User: The target is a DUF4183 domain-containing protein from Amphibacillus, possibly one domain of it, and the binder is a nanobody.
Target sequence: MNKHRIKGTQVYDWTKKKQCIKISVPIRSAALSIRAETYQYNAQSDGEKYTYTNADERTEYGNRGILDPKKMTLVNLYVNGVLQPTNTYAVKEGELRFQTDRPPIADAPIILHFIKLYLT
Starting nanobody sequence: EVQLVESGGGLVQPGGSLRLSCAASGRTSSIVFMGWFRQAPGKGRELVASIYLHNDEIYYPDSVEGRFTISRDNAKRMVYLQMNSLRAEDTAVYYCAALTLTQGLEMKLYWGQGTQVTVSS

Co-folded model of the target and the binder:
Amino acid sequence: MNKHRIKGTQVYDWTKKKQCIKISVPIRSAALSIRAETYQYNAQSDGEKYTYTNADERTEYGNRGILDPKKMTLVNLYVNGVLQPTNTYAVKEGELRFQTDRPPIADAPIILHFIKLYLT
Amino acid sequence: EVQLVESGGGLVQPGGSLRLSCAASGRTSSIVFMGWFRQAPGKGRELVASIYLHNDEIYYPDSVEGRFTISRDNAKRMVYLQMNSLRAEDTAVYYCAALTLTQGLEMKLYWGQGTQVTVSS
């Protein structure tokens, strides 16, 4: 039986650390089980471009690329550790496109956090 | 806060059909799953249909597959359960459920009050 509690969004310093986010649901009544799968796509801004692809992934942290958001329960974007409003970017399989007036500041970490829940 | 209101339960003969409705209201923007659960007397609550609201992925357990159909109307925040070929073992209280997941990774599960379905033989 998986016990999961969501601890909320963590603020990330630039460290080489696979994020471990535990998802917890206080389900008292039942046969309801919730399992989570997560993945992080990691890239680093060059200060210029607005489009990031699987080729931009920093493979020391993972190599699955930018997953299809239609297959995910939730996709969050963090730039320099700050959660981005969903109207500031678009994601599709293999592509992240910033929809801001300026690109992310040079050297800023770019993290797409993919979460898929299974309700059984 | 999400509120769920079920309707459509009742008495039906074996082989008959019923359609359950669930209206979701309140702060519904974070709902990621909706589904139907049932609980027969003396038994645990079991999932009978669910739908993933972002991509309409649907799940049924073997016990109801082919007989029950979940659907939704996004504009009206409605979820439906069409139950066909009803059997005595389908007798239960049916609950609508909604799971929310916020960007802050907080989850909450909301339940309706339930609607009784009785299949009498």
């Amino acid at each position: 039986m998986n016990k999961h509690r969501i601890k909320g969004t963590q603020v990330y310093d630039w460290t080489k650390k696979k994020q471990c986010i535990k998802i917890s649901v206080p389900i008292r009544s039942a046969a309801l089980s919730i399992r989570a799968e997560t993945y992080q796509y990691n890239a680093q801004s060059d200060g210029e471009k607005y489009t990031y692809t699987n080729a931009d992934e920093r493979t020391e942290y993972g190599n699955r690329g930018i997953l299809d958001p239609k297959k995910m329960t939730l996709v969050n974007l963090y730039v320099n550790g700050v959660l981005q409003p969903t109207n500031t970017y678009a994601v599709k399989e293999g592509e992240l496109r910033f929809q801001t007036d300026r690109p992310p500041i040079a050297d800023a970490p770019i993290i797409l956090h993919f979460i898929k829940l299974y309700l059984t | 806060e999400v509120q769920l209101v079920e309707s459509g339960g009742g008495l039906v003969q074996p082989g008959g059909s019923l359609r359950l409705s669930c209206a979701a209201s309140g702060r519904t923007s974070s709902i990621v799953f909706m589904g139907w659960f049932r609980q027969a007397p003396g038994k645990g609550r079991e999932l009978v249909a669910s739908i993933y609201l972002h991509n309409d992925e649907i799940y049924y357990p073997d016990s109801v597959e082919g007989r029950f159909t979940i659907s939704r109307d996004n504009a009206k925040r409605m979820v439906y359960l069409q139950m066909n070929s009803l059997r005595a073992e389908d007798t239960a209280v049916y609950y609508c459920a909604a799971l929310t997941l916020t960007q802050g990774l907080e989850m909450k599960l909301y339940w309706g009050q339930g609607t009784q379905v009785t299949v009498s033989s």
Everything discussed here, structures and outcomes alike, is computed; none of it has been measured. The first step is p.Met107Ile, in CDR3. What does Met107 do, and what happens when it changes?

Advisor: Numbering runs sequentially along each chain. In the starting model, the binder's Met107 packs against Ile34 and Leu117 of the target. The mutation ranks about level with the parent sequence, which stays as it was. The pose shifts, and Ile107 contacts target Ile23 and Leu117 instead. One greasy side chain replaces another of similar size, which probably explains the small effect.

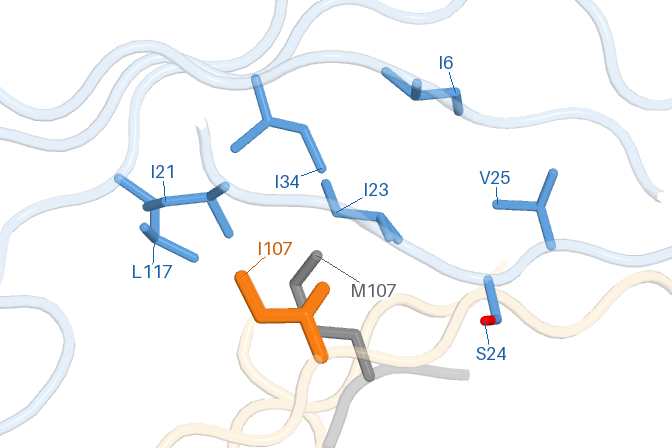
Close-up of p.Met107Ile, with the old side chain in gray, the new one in orange and target residues, including Ile23, Ile34 and Leu117, in blue. Here and below, any dashes link polar atoms that lie close in one sampled model; a bond that most other predictions lack is treated as absent in the text.

User: With Met107 still in place, the next step is p.Gln103Arg, also in CDR3. What is Gln103 doing?

Advisor: Its backbone and its side chain both hydrogen-bond to target Asn76, and it packs on target Leu83. The calculation favors the mutation, so Arg103 enters the parent sequence. The pose shifts again. Arg103 keeps the bonds to Asn76 and the packing on Leu83, while its side chain also hydrogen-bonds to target Tyr89 and to the backbone of target Gln84, and packs on Thr86. The longer side chain likely helps by reaching more polar partners.

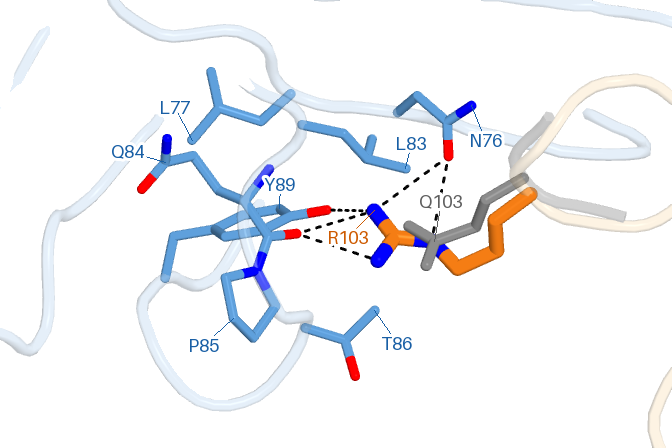
Close-up of p.Gln103Arg beside target Asn76, Leu83, Gln84, Thr86 and Tyr89.

User: Now p.Arg103Ser, at the same position. Can a short polar side chain do the job?

Advisor: It would have to stand in for an arginine that bonds to target Asn76, Tyr89 and the backbone of Gln84, and packs on Leu83 and Thr86. It ranks far worse, and Arg103 stays. In a shifted pose, Ser103 still hydrogen-bonds to Asn76 through both backbone and side chain, but everything else Arg103 touched is lost. Serine is probably just too short.

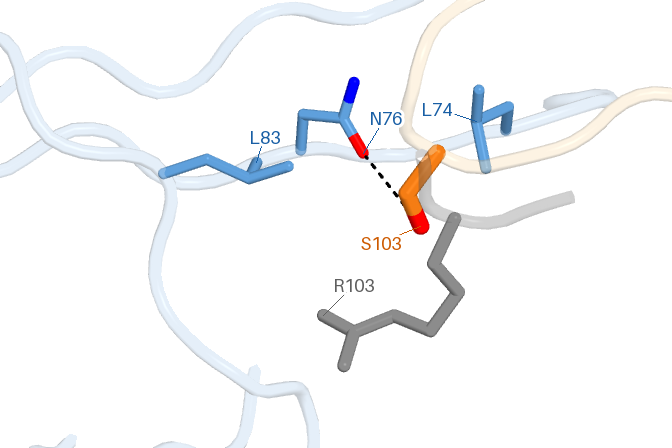
Close-up of p.Arg103Ser, with the old binder laid onto the new pose, near target Leu74, Asn76 and Leu83.

User: Next is p.Leu105Phe, further along CDR3. What does Leu105 touch?

Advisor: In the parent sequence it packs on target Ile115. The phenylalanine is predicted to be strongly damaging, and Leu105 is kept. Yet Phe105 touches more of the target than leucine did, packing on Leu74, His113 and Ile115. The contacts therefore don't explain the drop. The bulkier ring may fit poorly here, but that is only a guess.

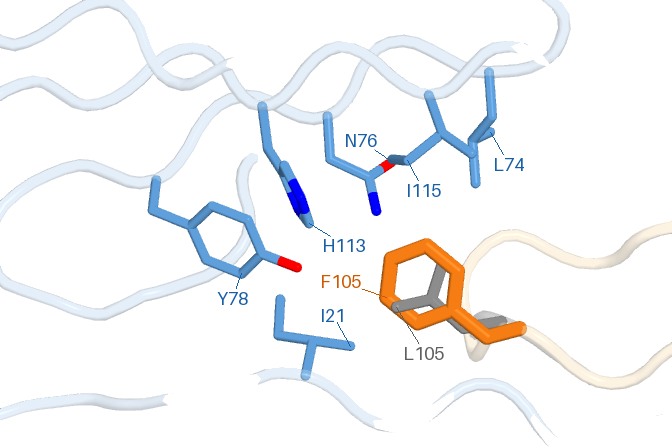
Close-up of p.Leu105Phe near target Leu74, His113 and Ile115.

User: Back to position 103 with p.Arg103Thr. Does threonine hold on to what arginine has there?

Advisor: Arg103 still has its bonds to target Asn76, Tyr89 and the Gln84 backbone, and its packing on Leu83 and Thr86. Threonine comes out far behind the parent sequence, so arginine remains. Only the hydrogen bond from the binder's own backbone to Asn76 survives; every side-chain contact disappears. As with serine, lack of reach is the likely reason.

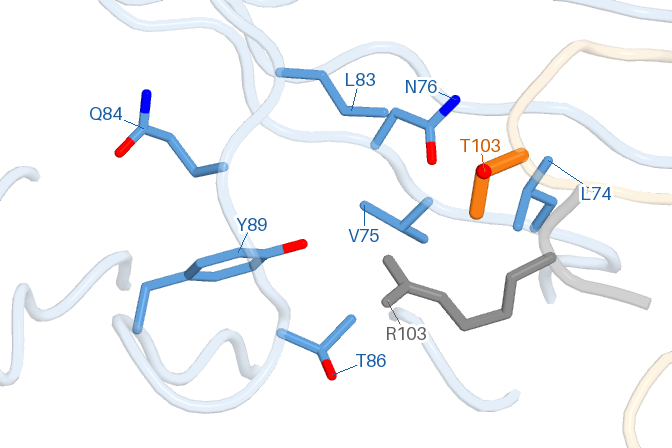
Close-up of p.Arg103Thr near target Asn76, Leu83, Gln84, Thr86 and Tyr89.

User: The next step moves to CDR1: p.Phe33Thr. What does Phe33 contribute?

Advisor: It packs on target Leu117 and Leu119. The threonine is tolerated in the prediction, ranking about the same, and Phe33 stays. Thr33 keeps only Leu119. Around it, the binder's Phe37 and Leu47 gain packing on Leu119, and Leu47 also reaches target Thr120, while the binder's Leu105 loses Ile115. Those neighboring gains may offset the smaller side chain.

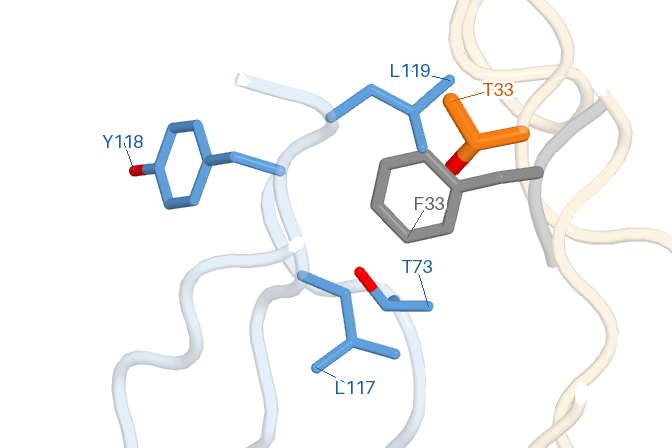
Close-up of p.Phe33Thr near target Thr73, Leu117, Tyr118 and Leu119.

User: Then p.Leu99Arg, at the start of CDR3. What surrounds Leu99?

Advisor: Leu99 packs on target Ile34, a hydrophobic partner. The mutation ranks far worse than the parent sequence and is not carried forward. The model gives no trustworthy placement for this variant, so there are no new contacts to interpret. A plausible reason is that a charged side chain is costly to bury against a greasy surface.

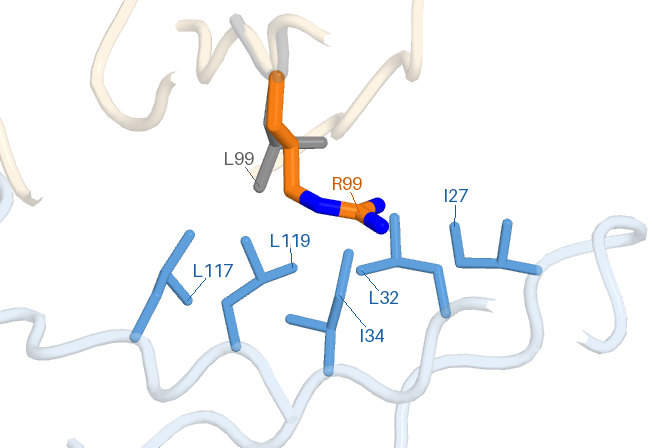
Close-up of p.Leu99Arg, with the variant laid onto the earlier design's pose, near target Leu32, Ile34, Leu117 and Leu119.

User: What about the opposite charge at that site, p.Leu99Glu?

Advisor: The residue being replaced is again the leucine that packs on target Ile34. Glutamate is also heavily disfavored by the calculation, so Leu99 remains. Once more no reliable pose emerges. Since both signs of charge fare badly, the trouble is more likely charge in a hydrophobic spot than a clash with one particular target charge.

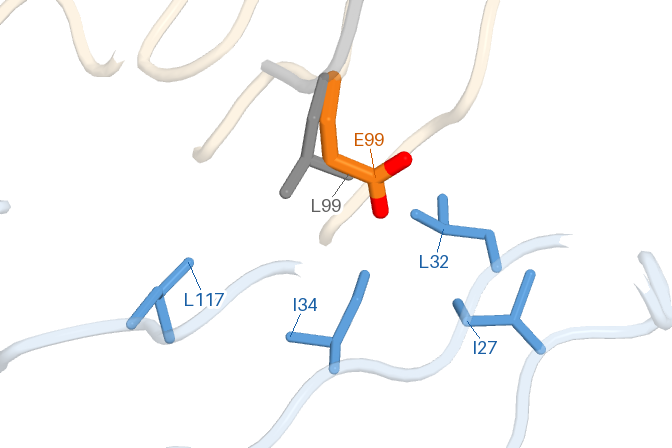
Close-up of p.Leu99Glu, with the variant laid onto the earlier design's pose, near target Leu32, Ile34 and Leu117.

User: Now CDR2, with p.His54Ile. What is His54 holding?

Advisor: Its side chain hydrogen-bonds to the backbone of target Met72 and packs on the same residue. Isoleucine ranks worse, and His54 is retained. Ile54 makes only slight contact with target Lys70 and Met72. The binder's Tyr52 does pick up hydrogen bonds and packing at target Thr73, but that doesn't rescue the design. Isoleucine cannot replace the side-chain hydrogen bond, which probably matters.

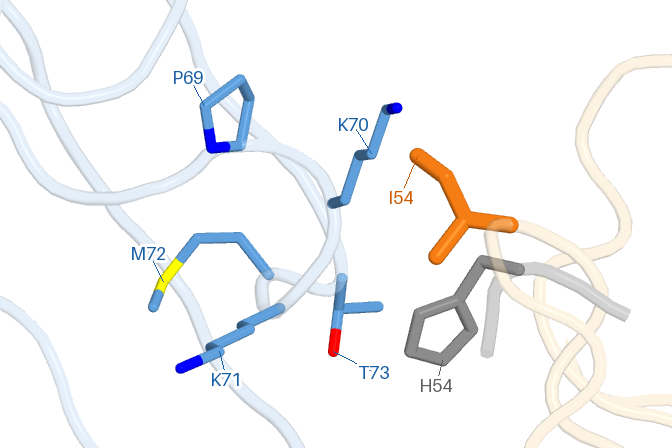
Close-up of p.His54Ile near target Lys70, Met72 and Thr73.

User: Staying in CDR2, the next mutation is p.Tyr52Glu. What does the tyrosine do in the parent sequence?

Advisor: Its side chain hydrogen-bonds to the backbone of target Leu117 and Tyr118, and it packs on Leu117. Replacing it with glutamate is predicted to be advantageous, and Glu52 joins Arg103 in the parent sequence. Glu52 forms a salt bridge with target Lys116 and a hydrogen bond to Thr73. The binder's Glu57 also pairs with Lys116, and Leu47 gains Thr120, though Leu101 loses Leu117. Negative charge facing a lysine is the likely benefit.

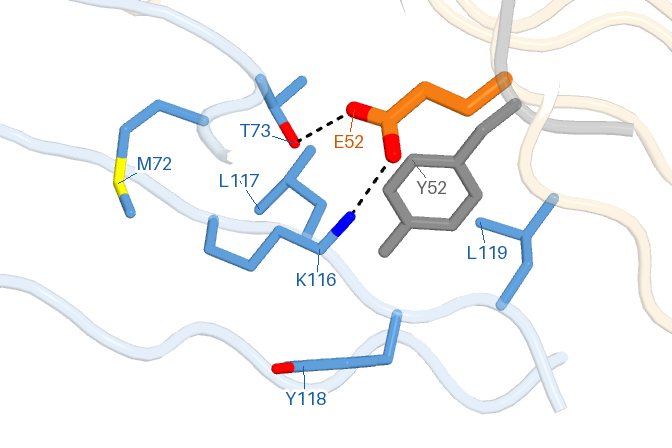
Close-up of p.Tyr52Glu near target Thr73, Lys116, Leu117 and Tyr118.

User: Could position 33 take an acid as well? The step is p.Phe33Glu.

Advisor: Phe33 is still packing on target Leu117 and Leu119. The outcome is roughly a tie with the parent sequence, which keeps its phenylalanine. Glu33 packs on Leu119 alone. The binder's Phe37, Leu47 and Ser50 gain contact with Leu119, while Phe37 and Leu109 lose target Leu32. As with threonine, gains nearby may compensate for what the side chain gives up.

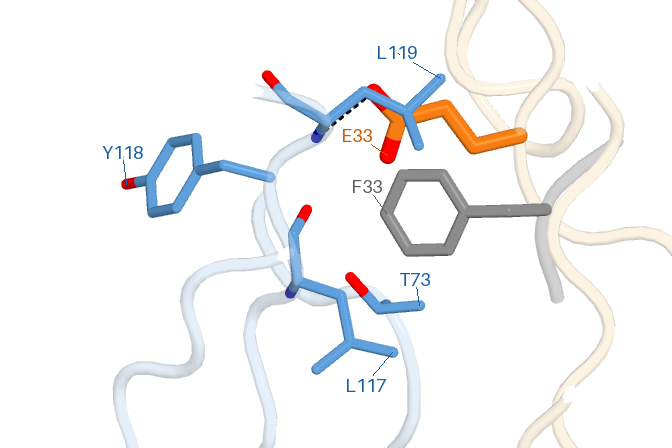
Close-up of p.Phe33Glu near target Thr73, Leu117, Tyr118 and Leu119.

User: Next door in CDR1, p.Val32Tyr. What does Val32 touch?

Advisor: It packs on target Thr73. The tyrosine ranks far worse, so Val32 stays. Tyr32 still packs on Thr73, and the binder's Arg45 even gains contact with target Ala30, so the contacts give no explanation. The much larger aromatic side chain may be hard to accommodate, but nothing in the model confirms it.

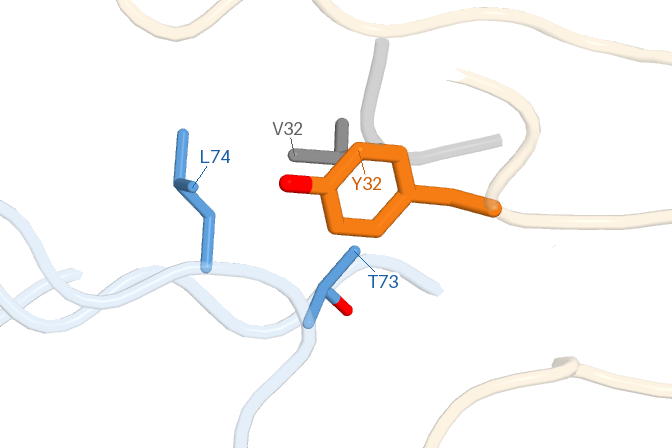
Close-up of p.Val32Tyr near target Thr73 and Leu74.

User: Then p.Asn55Arg in CDR2, with Glu52 in place. What is Asn55 near?

Advisor: It only grazes target Lys70 and Lys116. The arginine is predicted to bind worse than the parent sequence and is dropped. Arg55 packs on target Lys71 and Lys116 and hydrogen-bonds to the backbone of Leu117, but it sets positive charge beside Lys116. The salt bridges from the binder's Glu52 and Glu57 to that lysine disappear, as does Leu47's contact with Thr120; Leu101 regains Leu117. Repulsion between like charges is the probable cost.

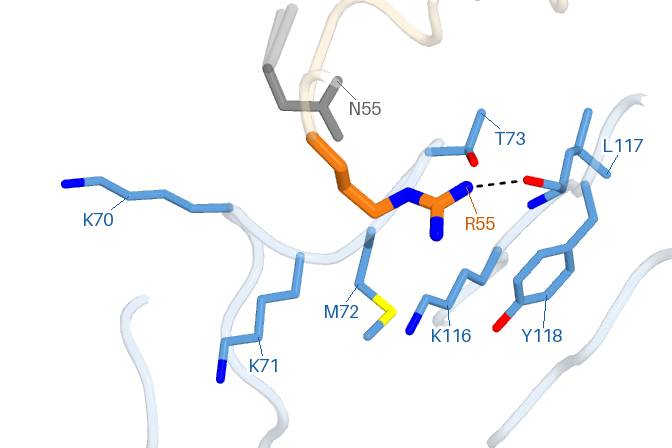
Close-up of p.Asn55Arg near target Lys70, Lys71, Lys116 and Leu117.

User: The next step is p.Thr102Gln in CDR3. Does Thr102 do much?

Advisor: Little that shows: it makes only marginal contact with target Leu74. Even so, glutamine falls far behind in the prediction, and Thr102 is kept. Gln102 sits just as lightly against Leu74, and the one recorded change is that the binder's Leu47 loses Thr120. That seems too little to account for so large a drop, which remains unexplained.

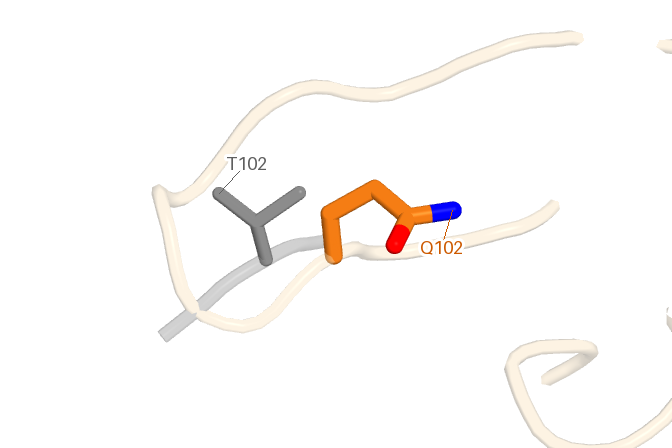
Close-up of p.Thr102Gln, where no target residue is close enough to be drawn.

User: And its neighbor, p.Leu101Thr?

Advisor: Leu101 packs on target Leu74. Threonine is predicted to be severely damaging, so the leucine stays. Thr101 still touches Leu74, so the listed contacts alone don't account for the result. A smaller, more polar side chain probably fills this greasy site less well.

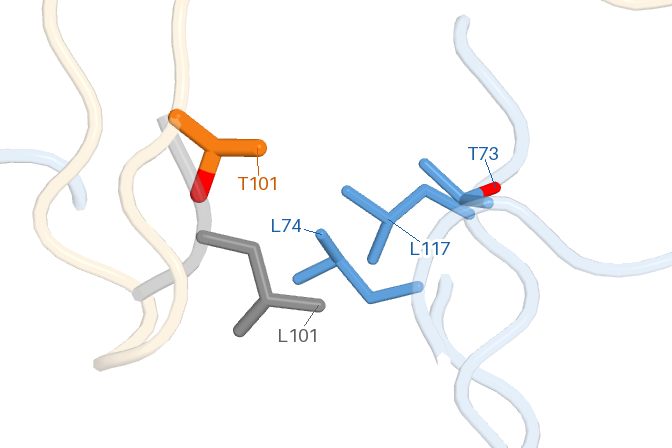
Close-up of p.Leu101Thr near target Thr73, Leu74 and Leu117.

User: What about a very small change in CDR2, p.Ser50Ala?

Advisor: Ser50 lies at the edge of contact with target Leu119. Alanine makes no real difference to the ranking, and the parent sequence keeps its serine. Ala50 touches Leu119 just as lightly; the binder's Tyr59 gains packing there, while Leu47 loses Thr120. Two small side chains with little contact would be expected to behave alike.

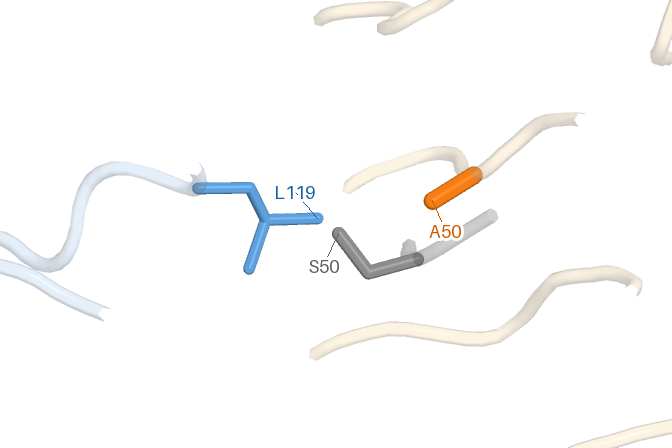
Close-up of p.Ser50Ala near target Leu119.

User: Position 99 again, this time with an uncharged replacement: p.Leu99Met.

Advisor: Leu99 is packed on target Ile34, as before. Methionine comes out behind, though not by the wide margin seen with the charged residues, and Leu99 holds its place. Met99 packs on Ile34 too, so the contacts don't separate the two. Perhaps the longer, more flexible side chain fits less neatly.

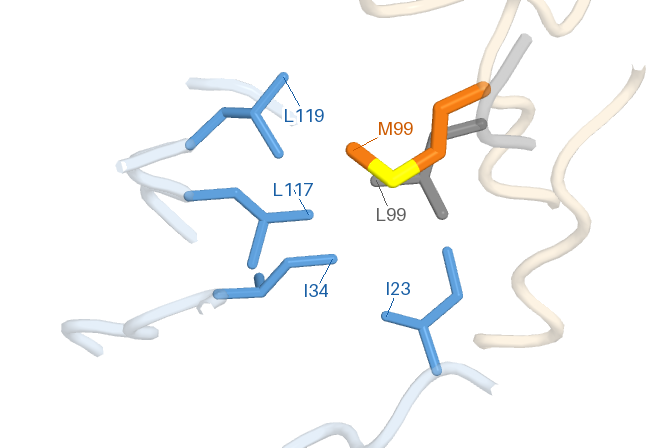
Close-up of p.Leu99Met near target Ile23, Ile34, Leu117 and Leu119.

User: And position 33 once more, with p.Phe33Ile?

Advisor: Phe33 packs on target Leu117 and Leu119. Isoleucine ranks better than the parent sequence and is carried forward. Ile33 keeps both leucines, whereas threonine and glutamate kept only Leu119. The binder's Phe37 gains target Ser33 and Leu119, and Leu47 gains Leu119, while Phe37 and Leu109 lose Leu32. A compact greasy side chain seems to suit the spot, allowing the framework to close in without giving up Leu117.

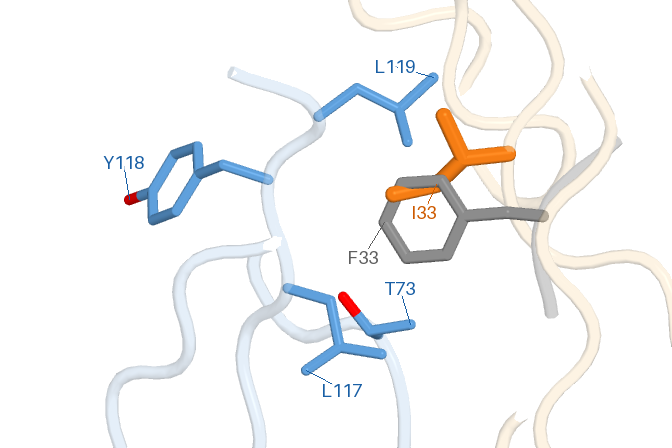
Close-up of p.Phe33Ile near target Thr73, Leu117, Tyr118 and Leu119.

User: Which design is best overall, then?

Advisor: The one that now carries p.Phe33Ile + p.Tyr52Glu + p.Gln103Arg. It ranks far better than the starting nanobody, and its modelled interface is confident.
Best nanobody sequence: EVQLVESGGGLVQPGGSLRLSCAASGRTSSIVIMGWFRQAPGKGRELVASIELHNDEIYYPDSVEGRFTISRDNAKRMVYLQMNSLRAEDTAVYYCAALTLTRGLEMKLYWGQGTQVTVSS

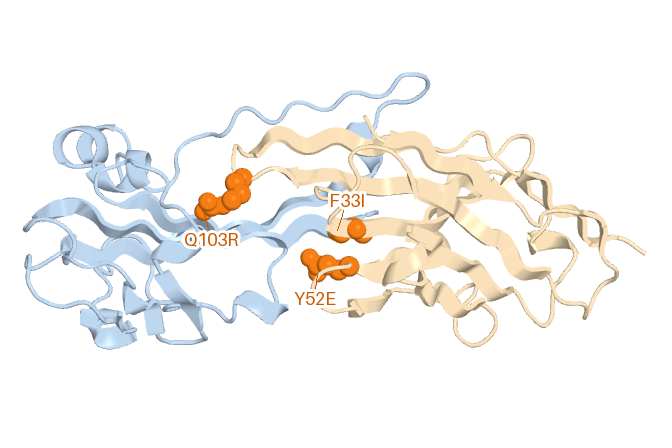
The whole final complex, with the target in pale blue, the binder in pale orange and the side chains that differ from the start, Ile33, Glu52 and Arg103, as orange spheres.

User: So what does this target want from a binder?

Advisor: The predictions favor a greasy core flanked by well-placed polar and charged groups. In CDR3, binder positions 99 and 101 call for leucine, against target Ile34, Leu74, Leu117 and Leu119. Charge at 99 is strongly disfavored, methionine there is worse, and threonine at 101 costs a lot. Leucine is also far better than phenylalanine at 105, so extra contact is no guarantee of a better design.

Position 103 wants a long side chain able to hydrogen-bond. Arginine beats glutamine, and serine and threonine fall far short, apparently because they cannot reach target Tyr89 and the Gln84 backbone.

Near target Lys116, negative charge pays: Glu52 improves on tyrosine and pairs with the lysine alongside Glu57. Positive charge at 55 is best avoided. At 54, histidine, which can hydrogen-bond, is favored over isoleucine.

Position 33 is forgiving, since phenylalanine, threonine and glutamate rank about equally, but isoleucine is better than phenylalanine. Swapping Met107 for isoleucine or Ser50 for alanine changes little. Val32 and Thr102 are best left alone: tyrosine and glutamine, respectively, are heavily disfavored there, for reasons the contacts don't reveal.